# Side-chain preferences at an antibody interface with PG_1777

A surface that mixes carboxylates with aromatic and aliphatic side chains poses a chemical problem: a binder must cover the nonpolar groups while leaving the charged ones solvated or paired. Such a site on the Fe-S protein maturation auxiliary factor PG_1777, from Porphyromonas gingivalis, was the target of a 233-residue antibody Fv. Every structure and every effect on binding described here was computed rather than measured.

Target sequence: MNNEFLQTEEDIVRMLRTVYDPEIPVNVYDLGLIYNVDVGADGFVTVTMTLTAPNCPAADFIIEDVRMKVESVKGVKGVKIDLTFEPEWNKDMMSEEAMLELGFL

Starting antibody: VH: EVQLVQSGAEVKKPGSSVKVSCKASGGTLSKYGISWVRQAPGQGLEWMGVIIPIVGKLNYAQKFQGRVTITADESTSTAYMELSSLRSEDTAVYYCAREFYPTIPTGAAYWGQGTLVTVSS VL: NFMLTQPHSVSESPGKTVTISCTRSSGSIGSGLIQWYQQRPGSAPTTVIYEDTKRLSGVPDRFSGSIDSSSNSASLTISGLKTEDEADYYCQSVSISKKTGVFGGGTKLTVL

Backbone model:
């Protein structure tokens, strides 16, 4: 077991906040696009995520940016992105920070 | 503003069950996770479990596995915690708390007022 | 499977600074997100700090949270201490992966 993984969840969240949706200027974490994060003891991370719409033209870019950013976290040995549309995203999944930034609060 | 209003105090006999409700009045429960935390008299906070309805996630503390059932009813914006096979050491104030983040558990943002459950013969 | 250890009590005079520690027994302090809660006698807890360092809206900036990897601990620091700060304080680690929350044992802060 490599103790370097011991900082991983905090750093993963920080990295997810650096990936932006090109249509809605809010990071993917605060937009509510992240449905699950599974950090294995072996350093392999699975991110379950969605997009604001199934036919988003920037889908591949967003997914690859998430994968690269999460893989950059010290101690992460690999990243799998599980894309799902169940449940479909809706605006109620946004964090309070996102709601404030977009002027909904 | 989010407010969590819990059901009133209960007195229960050992071996029975209690079901505590938690109603959100400034939003819907289906949008956010609800965690349950208890506090025995003079003791600290003890995490019991969490439900995240919008992504269909539910998890219980190992200590309560098999005795606790946490549910949510979107139509009434109400979450429930049921604890069965009650013992005197289950006497506590039971709190519901709304999570910060809608899709994953990250910690409590807002707390209900608490529900005292007294288990005595 | 870990514990968060807090001092049982701390005390300090008005206007001074106090630091409440929260030490994780096994695994890294960074393996979960750290929250801090305040509980006044007879009241429900209220949230002070979330995600290690962020203050809940309305919490004075004299409250701050921090993480120290070298001591495997989190800290709540309250500067400019006021008598109204007298309360019990709890840390909590929440794992987004395991979907579990673990509370520290709590610290009684007395303002003398």
């Amino acid at each position: 077991m490599n103790n370097e993984f011991l900082q991983t969840e905090e750093d993963i969240v920080r990295m997810l906040r650096t990936v932006y949706d090109p249509e809605i200027p809010v990071n993917v974490y605060d937009l509510g696009l992240i449905y699950n994060v599974d950090v294995g003891a072996d350093g392999f991370v699975t991110v379950t995520m969605t997009l604001t719409a199934p036919n988003c033209p920037a889908a591949d870019f967003i997914i690859e940016d998430v994968r690269m950013k999460v893989e950059s976290v010290k101690g992460v040995k690999g990243v799998k992105i599980d894309l799902t549309f169940e449940p479909e995203w809706n605006k109620d999944m946004m964090s309070e920070e996102a709601m404030l930034e977009l002027g909904f609060l | 503003e989010v407010q969590l209003v819990q059901s009133g105090a209960e007195v229960k006999k050992p071996g029975s069950s209690v079901k505590v409700s938690c109603k959100a009045s400034g939003g819907t429960l289906s949008k956010y996770g609800i965690s349950w935390v208890r506090q025995a008299p003079g003791q600290g906070l003890e995490w019991m479990g969490v439900i995240i309805p919008i992504v269909g996630k539910l998890n219980y503390a190992q200590k309560f596995q098999g005795r606790v059932t946490i549910t949510a009813d979107e139509s009434t914006s109400t979450a429930y915690m049921e604890l069965s096979s009650l013992r005197s050491e289950d006497t506590a104030v039971y709190y519901c708390a709304r999570e910060f983040y809608p899709t994953i558990p990250t910690g409590a943002a807002y707390w209900g007022q608490g529900t005292l459950v007294t288990v005595s013969s | 499977n870990f514990m968060l250890t807090q001092p049982h009590s701390v005390s300090e005079s008005p206007g001074k600074t106090v630091t409440i520690s929260c030490t994780r027994s096994s695994g890294s302090i960074g393996s979960g997100l750290i929250q801090w809660y305040q509980q006044r006698p007879g009241s429900a807890p209220t949230t002070v700090i979330y995600e290690d360092t962020k203050r809940l809206s309305g919490v004075p900036d004299r409250f701050s949270g921090s993480i120290d990897s070298s001591s495997n601990s989190a800290s709540l620091t309250i500067s400019g201490l006021k008598t109204e700060d007298e309360a019990d304080y709890y840390c909590q680690s929440v794992s987004i992966s395991k979907k579990t929350g673990v509370f520290g044992g709590g610290t009684k802060l007395t303002v003398l």

Numbering is sequential along each chain and follows no antibody scheme.

In the starting model, heavy-chain CDR-H3 lay against target Tyr29, Tyr35 and the stretch from Met93 to Glu96. Light-chain CDR-L1 met target Leu6, Gln7 and Glu10, CDR-L2 faced target Arg17, and CDR-L3 formed hydrogen bonds with target Glu9 and the strand from Asn36 to Val39. Each variant was made from the best design so far and compared with it.

## CDR-H3 and the light-chain loops

Predicted binding of the heavy-chain Pro102Tyr variant showed a loss relative to the starting design. The proline had rested against target Met93 and Met94. Tyrosine retained the Met93 contact and reached target Asp92, hydrogen bonding to its backbone, but no longer touched Met94. That loss, or the removal of proline's restraint on the loop, may have outweighed the new contacts. Proline was kept.

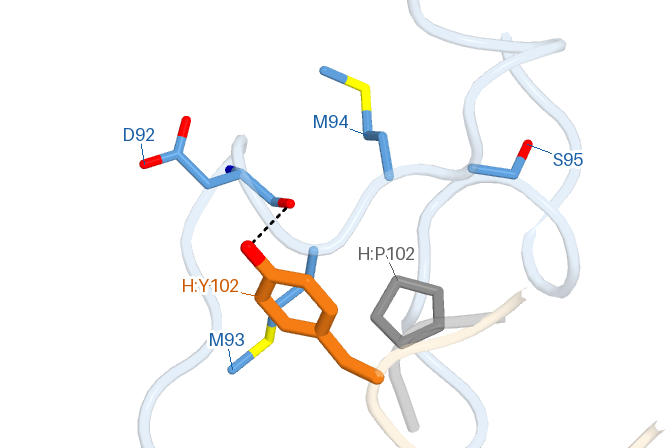
Heavy-chain Pro102Tyr, with the old side chain in gray, the new one in orange, and target Asp92, Met93, Met94 and Ser95 in blue. Only one of the repeated predictions is pictured each time, with dashes for its possible hydrogen bonds; some don't hold up in repeat predictions, and the text doesn't count them.

The variant combining heavy-chain Ile104Gln with light-chain Ser31Trp and Ile96Lys was predicted to bind far less strongly. Previously, heavy-chain Ile104 had contacted target Tyr29, light-chain Ser31 had shared a backbone hydrogen bond with target Leu6, and light-chain Ile96 had engaged target Glu9 and Val37. The mutated antibody could not be placed reliably on the target, so its contacts offered no explanation. No single mutation could be blamed, and the set was discarded.

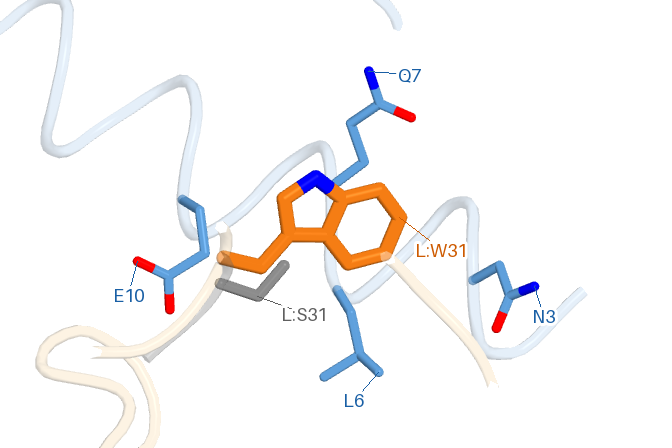
Light-chain Ser31Trp near target Asn3, Leu6, Gln7 and Glu10, with the old binder superimposed on the new pose.

In the prediction, light-chain Ser28Val left binding about the same. Valine replaced the serine's hydrogen bond to target Gln7 with nonpolar contact along target Phe5, Leu6 and Gln7. Elsewhere, heavy-chain Tyr101 gained a hydrogen bond to target Glu97, while heavy-chain Arg98 lost its salt bridge to target Glu96. These and other exchanges may have cancelled out, and serine stayed.

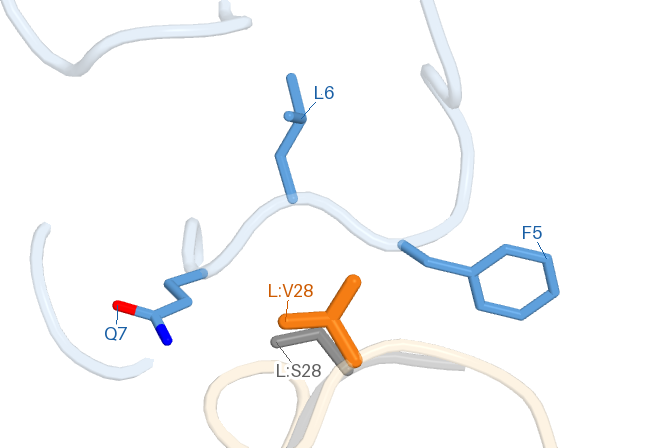
Light-chain Ser28Val beside target Phe5, Leu6 and Gln7.

Light-chain Leu56Arg, in CDR-L2, was computed to be beneficial for binding. Neither residue made a persistent contact with the target, so direct contacts did not explain the gain. The added positive charge may have complemented the acidic target at longer range. This variant became the best design so far.

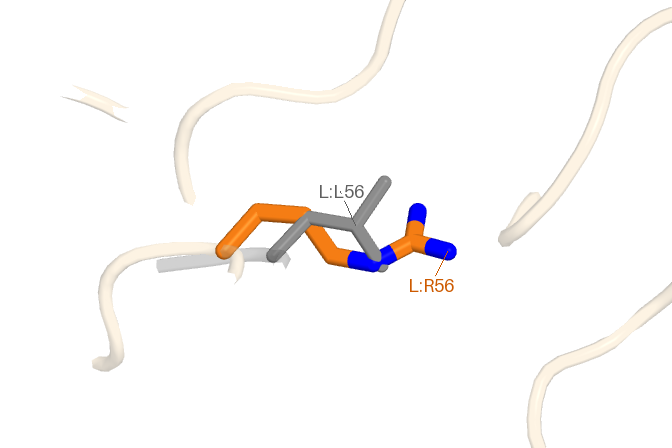
Light-chain Leu56Arg, with no target residue near enough to be drawn.

With light-chain Thr100Ser, the modelled antibody bound about as before. This CDR-L3 position had no lasting contact with the target in either form, which may explain why removing a methyl group mattered little. New hydrogen bonds from light-chain Ser28 and Asn72 to target Asn3 brought no net advantage, and threonine was retained.

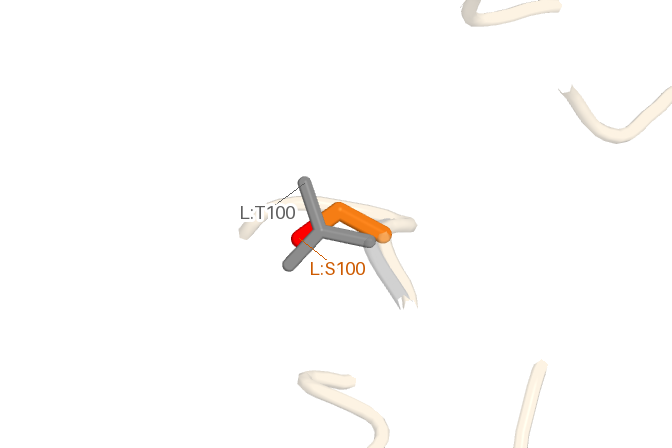
Light-chain Thr100Ser, with no target residue within drawing range.

For light-chain Gly30Asn, the predicted result was essentially unchanged binding. Glycine had formed a backbone hydrogen bond with target Glu9 in the best design so far, whereas asparagine leaned against target Gln7. Several heavy-chain contacts also shifted, with both gains and losses. The mutation was not carried forward.

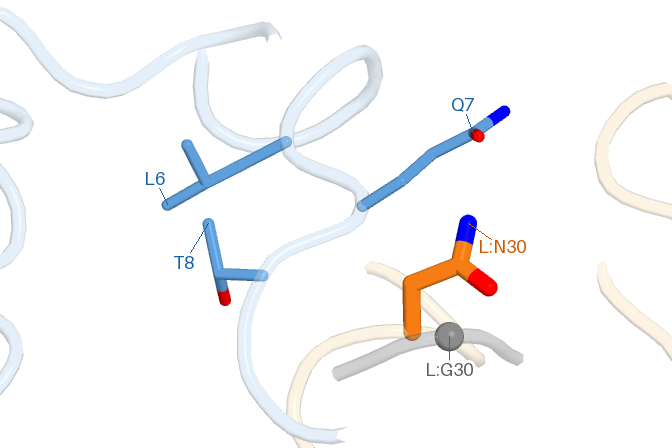
Light-chain Gly30Asn beside target Leu6, Gln7 and Thr8.

## Around target Tyr29 and Arg17

Computed binding of the heavy-chain Tyr101Leu variant showed a gain over the best design so far. In that design, the tyrosine had hydrogen bonded to target Arg17 and lain against target Tyr29 and Ser95. Leucine gave up the hydrogen bond but preserved the packing. Meanwhile, light-chain Glu51 and Ser69 gained hydrogen bonds to target Tyr29 and Gln7, respectively, and light-chain Leu33 reached target Val13. A smaller aliphatic residue may have let the neighbouring loops settle more favorably. Leucine was adopted.

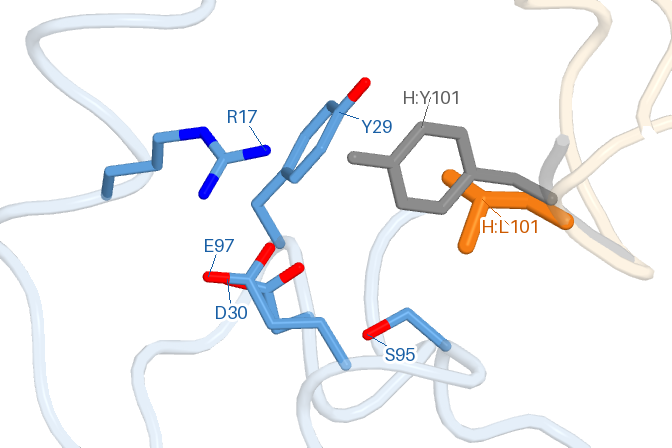
Heavy-chain Tyr101Leu among target Arg17, Tyr29, Asp30, Ser95 and Glu97.

The heavy-chain Leu101Val variant was expected to bind about as strongly as its parent. Valine still touched target Tyr29 but fell short of Ser95. The light-chain contacts gained with leucine disappeared, while others formed, including a hydrogen bond from heavy-chain Tyr32 to the backbone of target Glu96. Either aliphatic side chain thus appeared adequate against target Tyr29, and leucine remained.

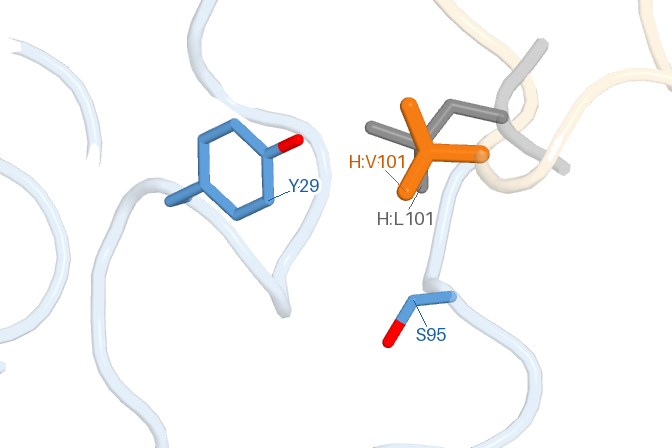
Heavy-chain Leu101Val beside target Tyr29 and Ser95.

According to the model, light-chain Lys54Tyr made binding slightly stronger. The lysine had formed a salt bridge with target Glu97 but also sat close to the positive charge of target Arg17. Tyrosine only grazed that arginine. Relief of repulsion plausibly outweighed the lost salt bridge by a small margin, and the mutation was kept.

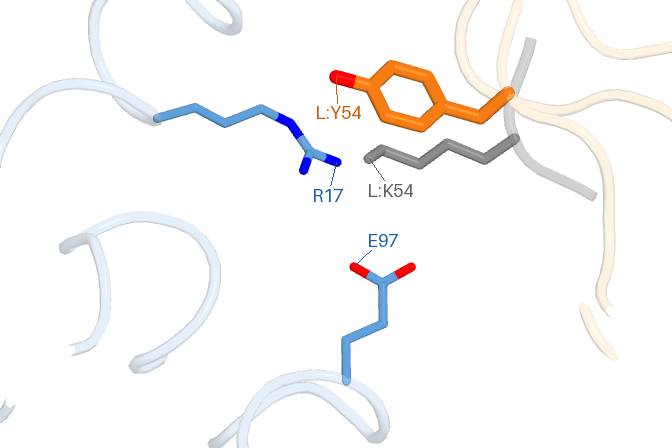
Light-chain Lys54Tyr with target Arg17 and Glu97.

## The target's N-terminal segment and the strand at Tyr35

Light-chain Ser28Asn was predicted to be neutral for binding. Contact at this position moved from target Leu6 to Glu4, and light-chain Ser31 gained hydrogen bonds to the nearby target backbone. Together with the earlier valine result, this suggested that the N-terminal segment accommodated several small side chains without a clear preference. Serine again stayed.

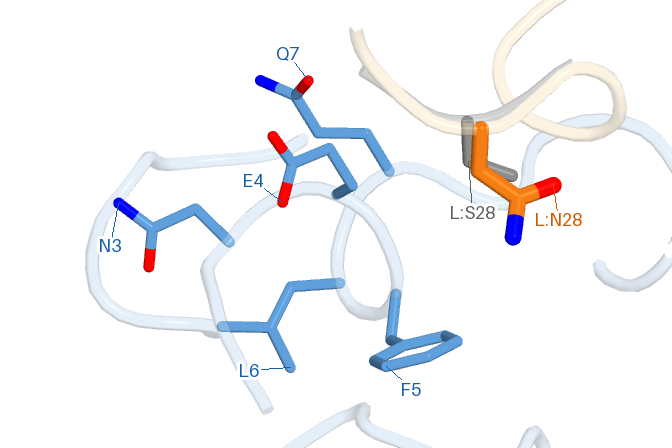
Light-chain Ser28Asn alongside target Asn3 through Gln7.

With heavy-chain Val55Met and Ile104Leu plus light-chain Ile96Lys, the antibody was predicted to bind slightly more readily. Heavy-chain Met55 kept the valine's contact with target Tyr35 and extended to Pro87. Heavy-chain Leu104 stayed against target Tyr29 while exchanging Tyr35 for Ile34 and Asn36. Light-chain Lys96 preserved the backbone hydrogen bond to target Glu9 but left target Val37 to lie along Val13 and Tyr29, hydrogen bonding to the latter. Lysine can play both roles because its amine ends a long hydrocarbon chain.

All three mutations were carried forward, although none could be credited individually. Light-chain Ile96Lys was tolerated here, so the earlier triple variant more likely suffered from heavy-chain Ile104Gln, light-chain Ser31Trp or that particular combination.

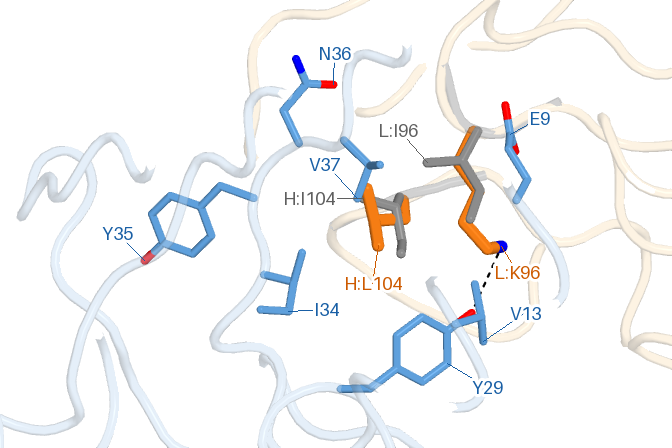
Light-chain Ile96Lys and heavy-chain Ile104Leu with target Glu9, Val13, Tyr29 and Ile34 through Val37.

For heavy-chain Leu104Tyr, the computed result was far worse binding. Leucine had fitted among target Tyr29, Ile34 and Asn36, whereas the tyrosine variant yielded no trustworthy arrangement of the complex. A bulky ring with a polar tip may not have fitted that space, although no reliable contacts were available to confirm this. Leucine was retained.

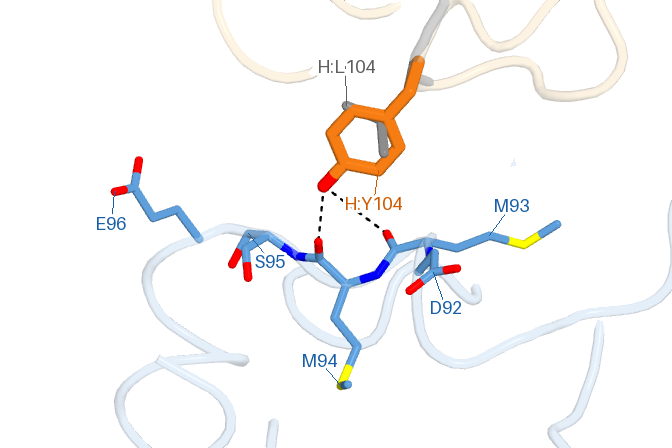
Heavy-chain Leu104Tyr near target Asp92 through Glu96, with the old binder superimposed on the new pose.

## The carboxylates of target Asp92 and Glu10

Predicted binding of the heavy-chain Thr28Arg variant was on a par with the best design so far. Threonine had made no stable contact from CDR-H1, whereas arginine formed a salt bridge with target Asp92 and touched target Leu105. The cost of desolvating and ordering a flexible charged side chain may have offset these additions, as may the loss of a hydrogen bond between light-chain Ser28 and target Leu6. The mutation was not adopted.

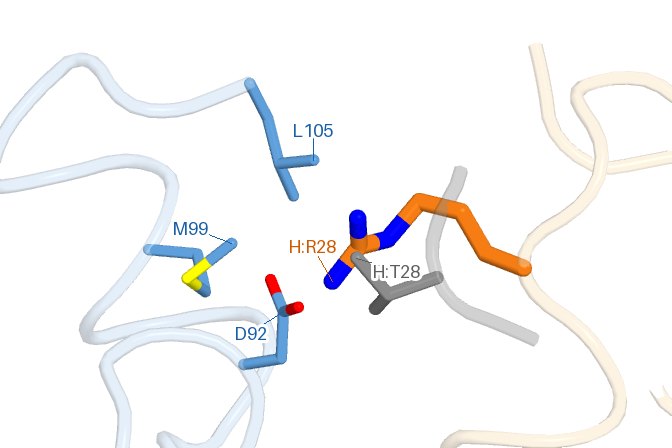
Heavy-chain Thr28Arg with target Asp92, Met99 and Leu105.

The light-chain Asp52Asn variant was expected to bind about as strongly as its parent. Aspartate had lain against target Glu10 despite their like charges. Asparagine removed that repulsion but kept only a marginal contact, so the two effects may have balanced. Aspartate remained.

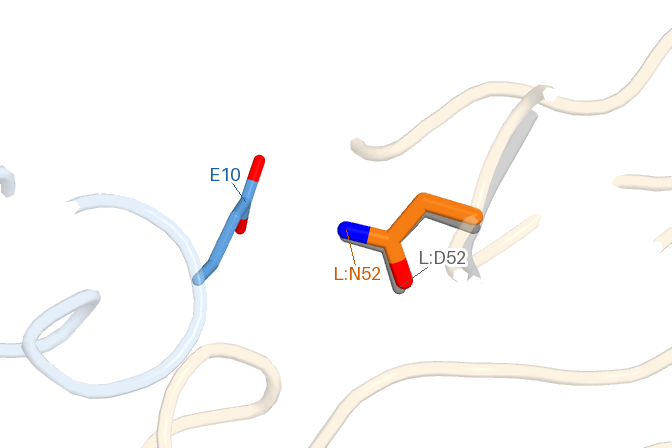
Light-chain Asp52Asn beside target Glu10.

## The interface as a whole

The best design overall carried heavy-chain Val55Met, Tyr101Leu and Ile104Leu, with light-chain Lys54Tyr, Leu56Arg and Ile96Lys. Its predicted binding was far better than that of the starting antibody, and its interface was modelled with confidence.

Final antibody: VH: EVQLVQSGAEVKKPGSSVKVSCKASGGTLSKYGISWVRQAPGQGLEWMGVIIPIMGKLNYAQKFQGRVTITADESTSTAYMELSSLRSEDTAVYYCAREFLPTLPTGAAYWGQGTLVTVSS VL: NFMLTQPHSVSESPGKTVTISCTRSSGSIGSGLIQWYQQRPGSAPTTVIYEDTYRRSGVPDRFSGSIDSSSNSASLTISGLKTEDEADYYCQSVSKSKKTGVFGGGTKLTVL

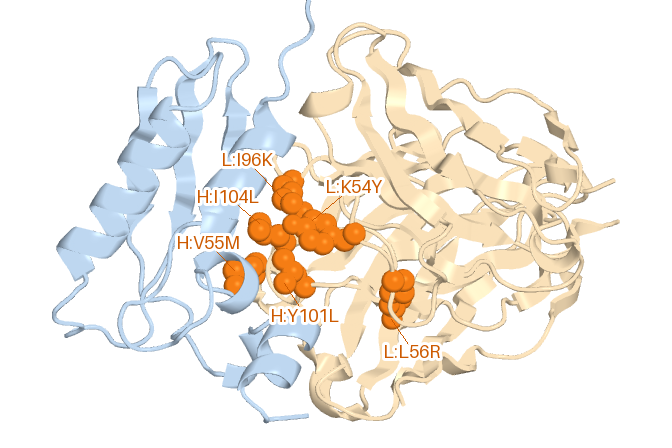
The whole final complex, with the target in pale blue, the binder in pale orange, and side chains that differ from the start as orange spheres.

The predictions favored moderately sized aliphatic side chains against target Tyr29: leucine or valine at heavy-chain 101, and leucine or isoleucine at heavy-chain 104. Between them, heavy-chain Pro102 covered target Met93, and heavy-chain Thr103 hydrogen bonded to the backbone of target Ile34. Long, flexible residues at heavy-chain 55 and light-chain 96 suited the surrounding surface, although their support came only from a combined variant.

The light chain supplied much of the polar recognition. Its Gly30 backbone and residues 95 to 97 held target Glu9, its Ser97 and Lys99 bonded to the target strand, and its Glu51 paired with target Arg17. The predictions slightly preferred uncharged tyrosine to lysine at light-chain 54, beside that arginine, and favored arginine at light-chain 56, outside direct contact.

The clearest choice to avoid was tyrosine at heavy-chain 101, 102 or especially 104, along with the combination containing heavy-chain Gln104 and light-chain Trp31. Small substitutions facing the target's N-terminal segment, an added salt bridge to target Asp92 and removal of the charge beside target Glu10 offered no predicted advantage.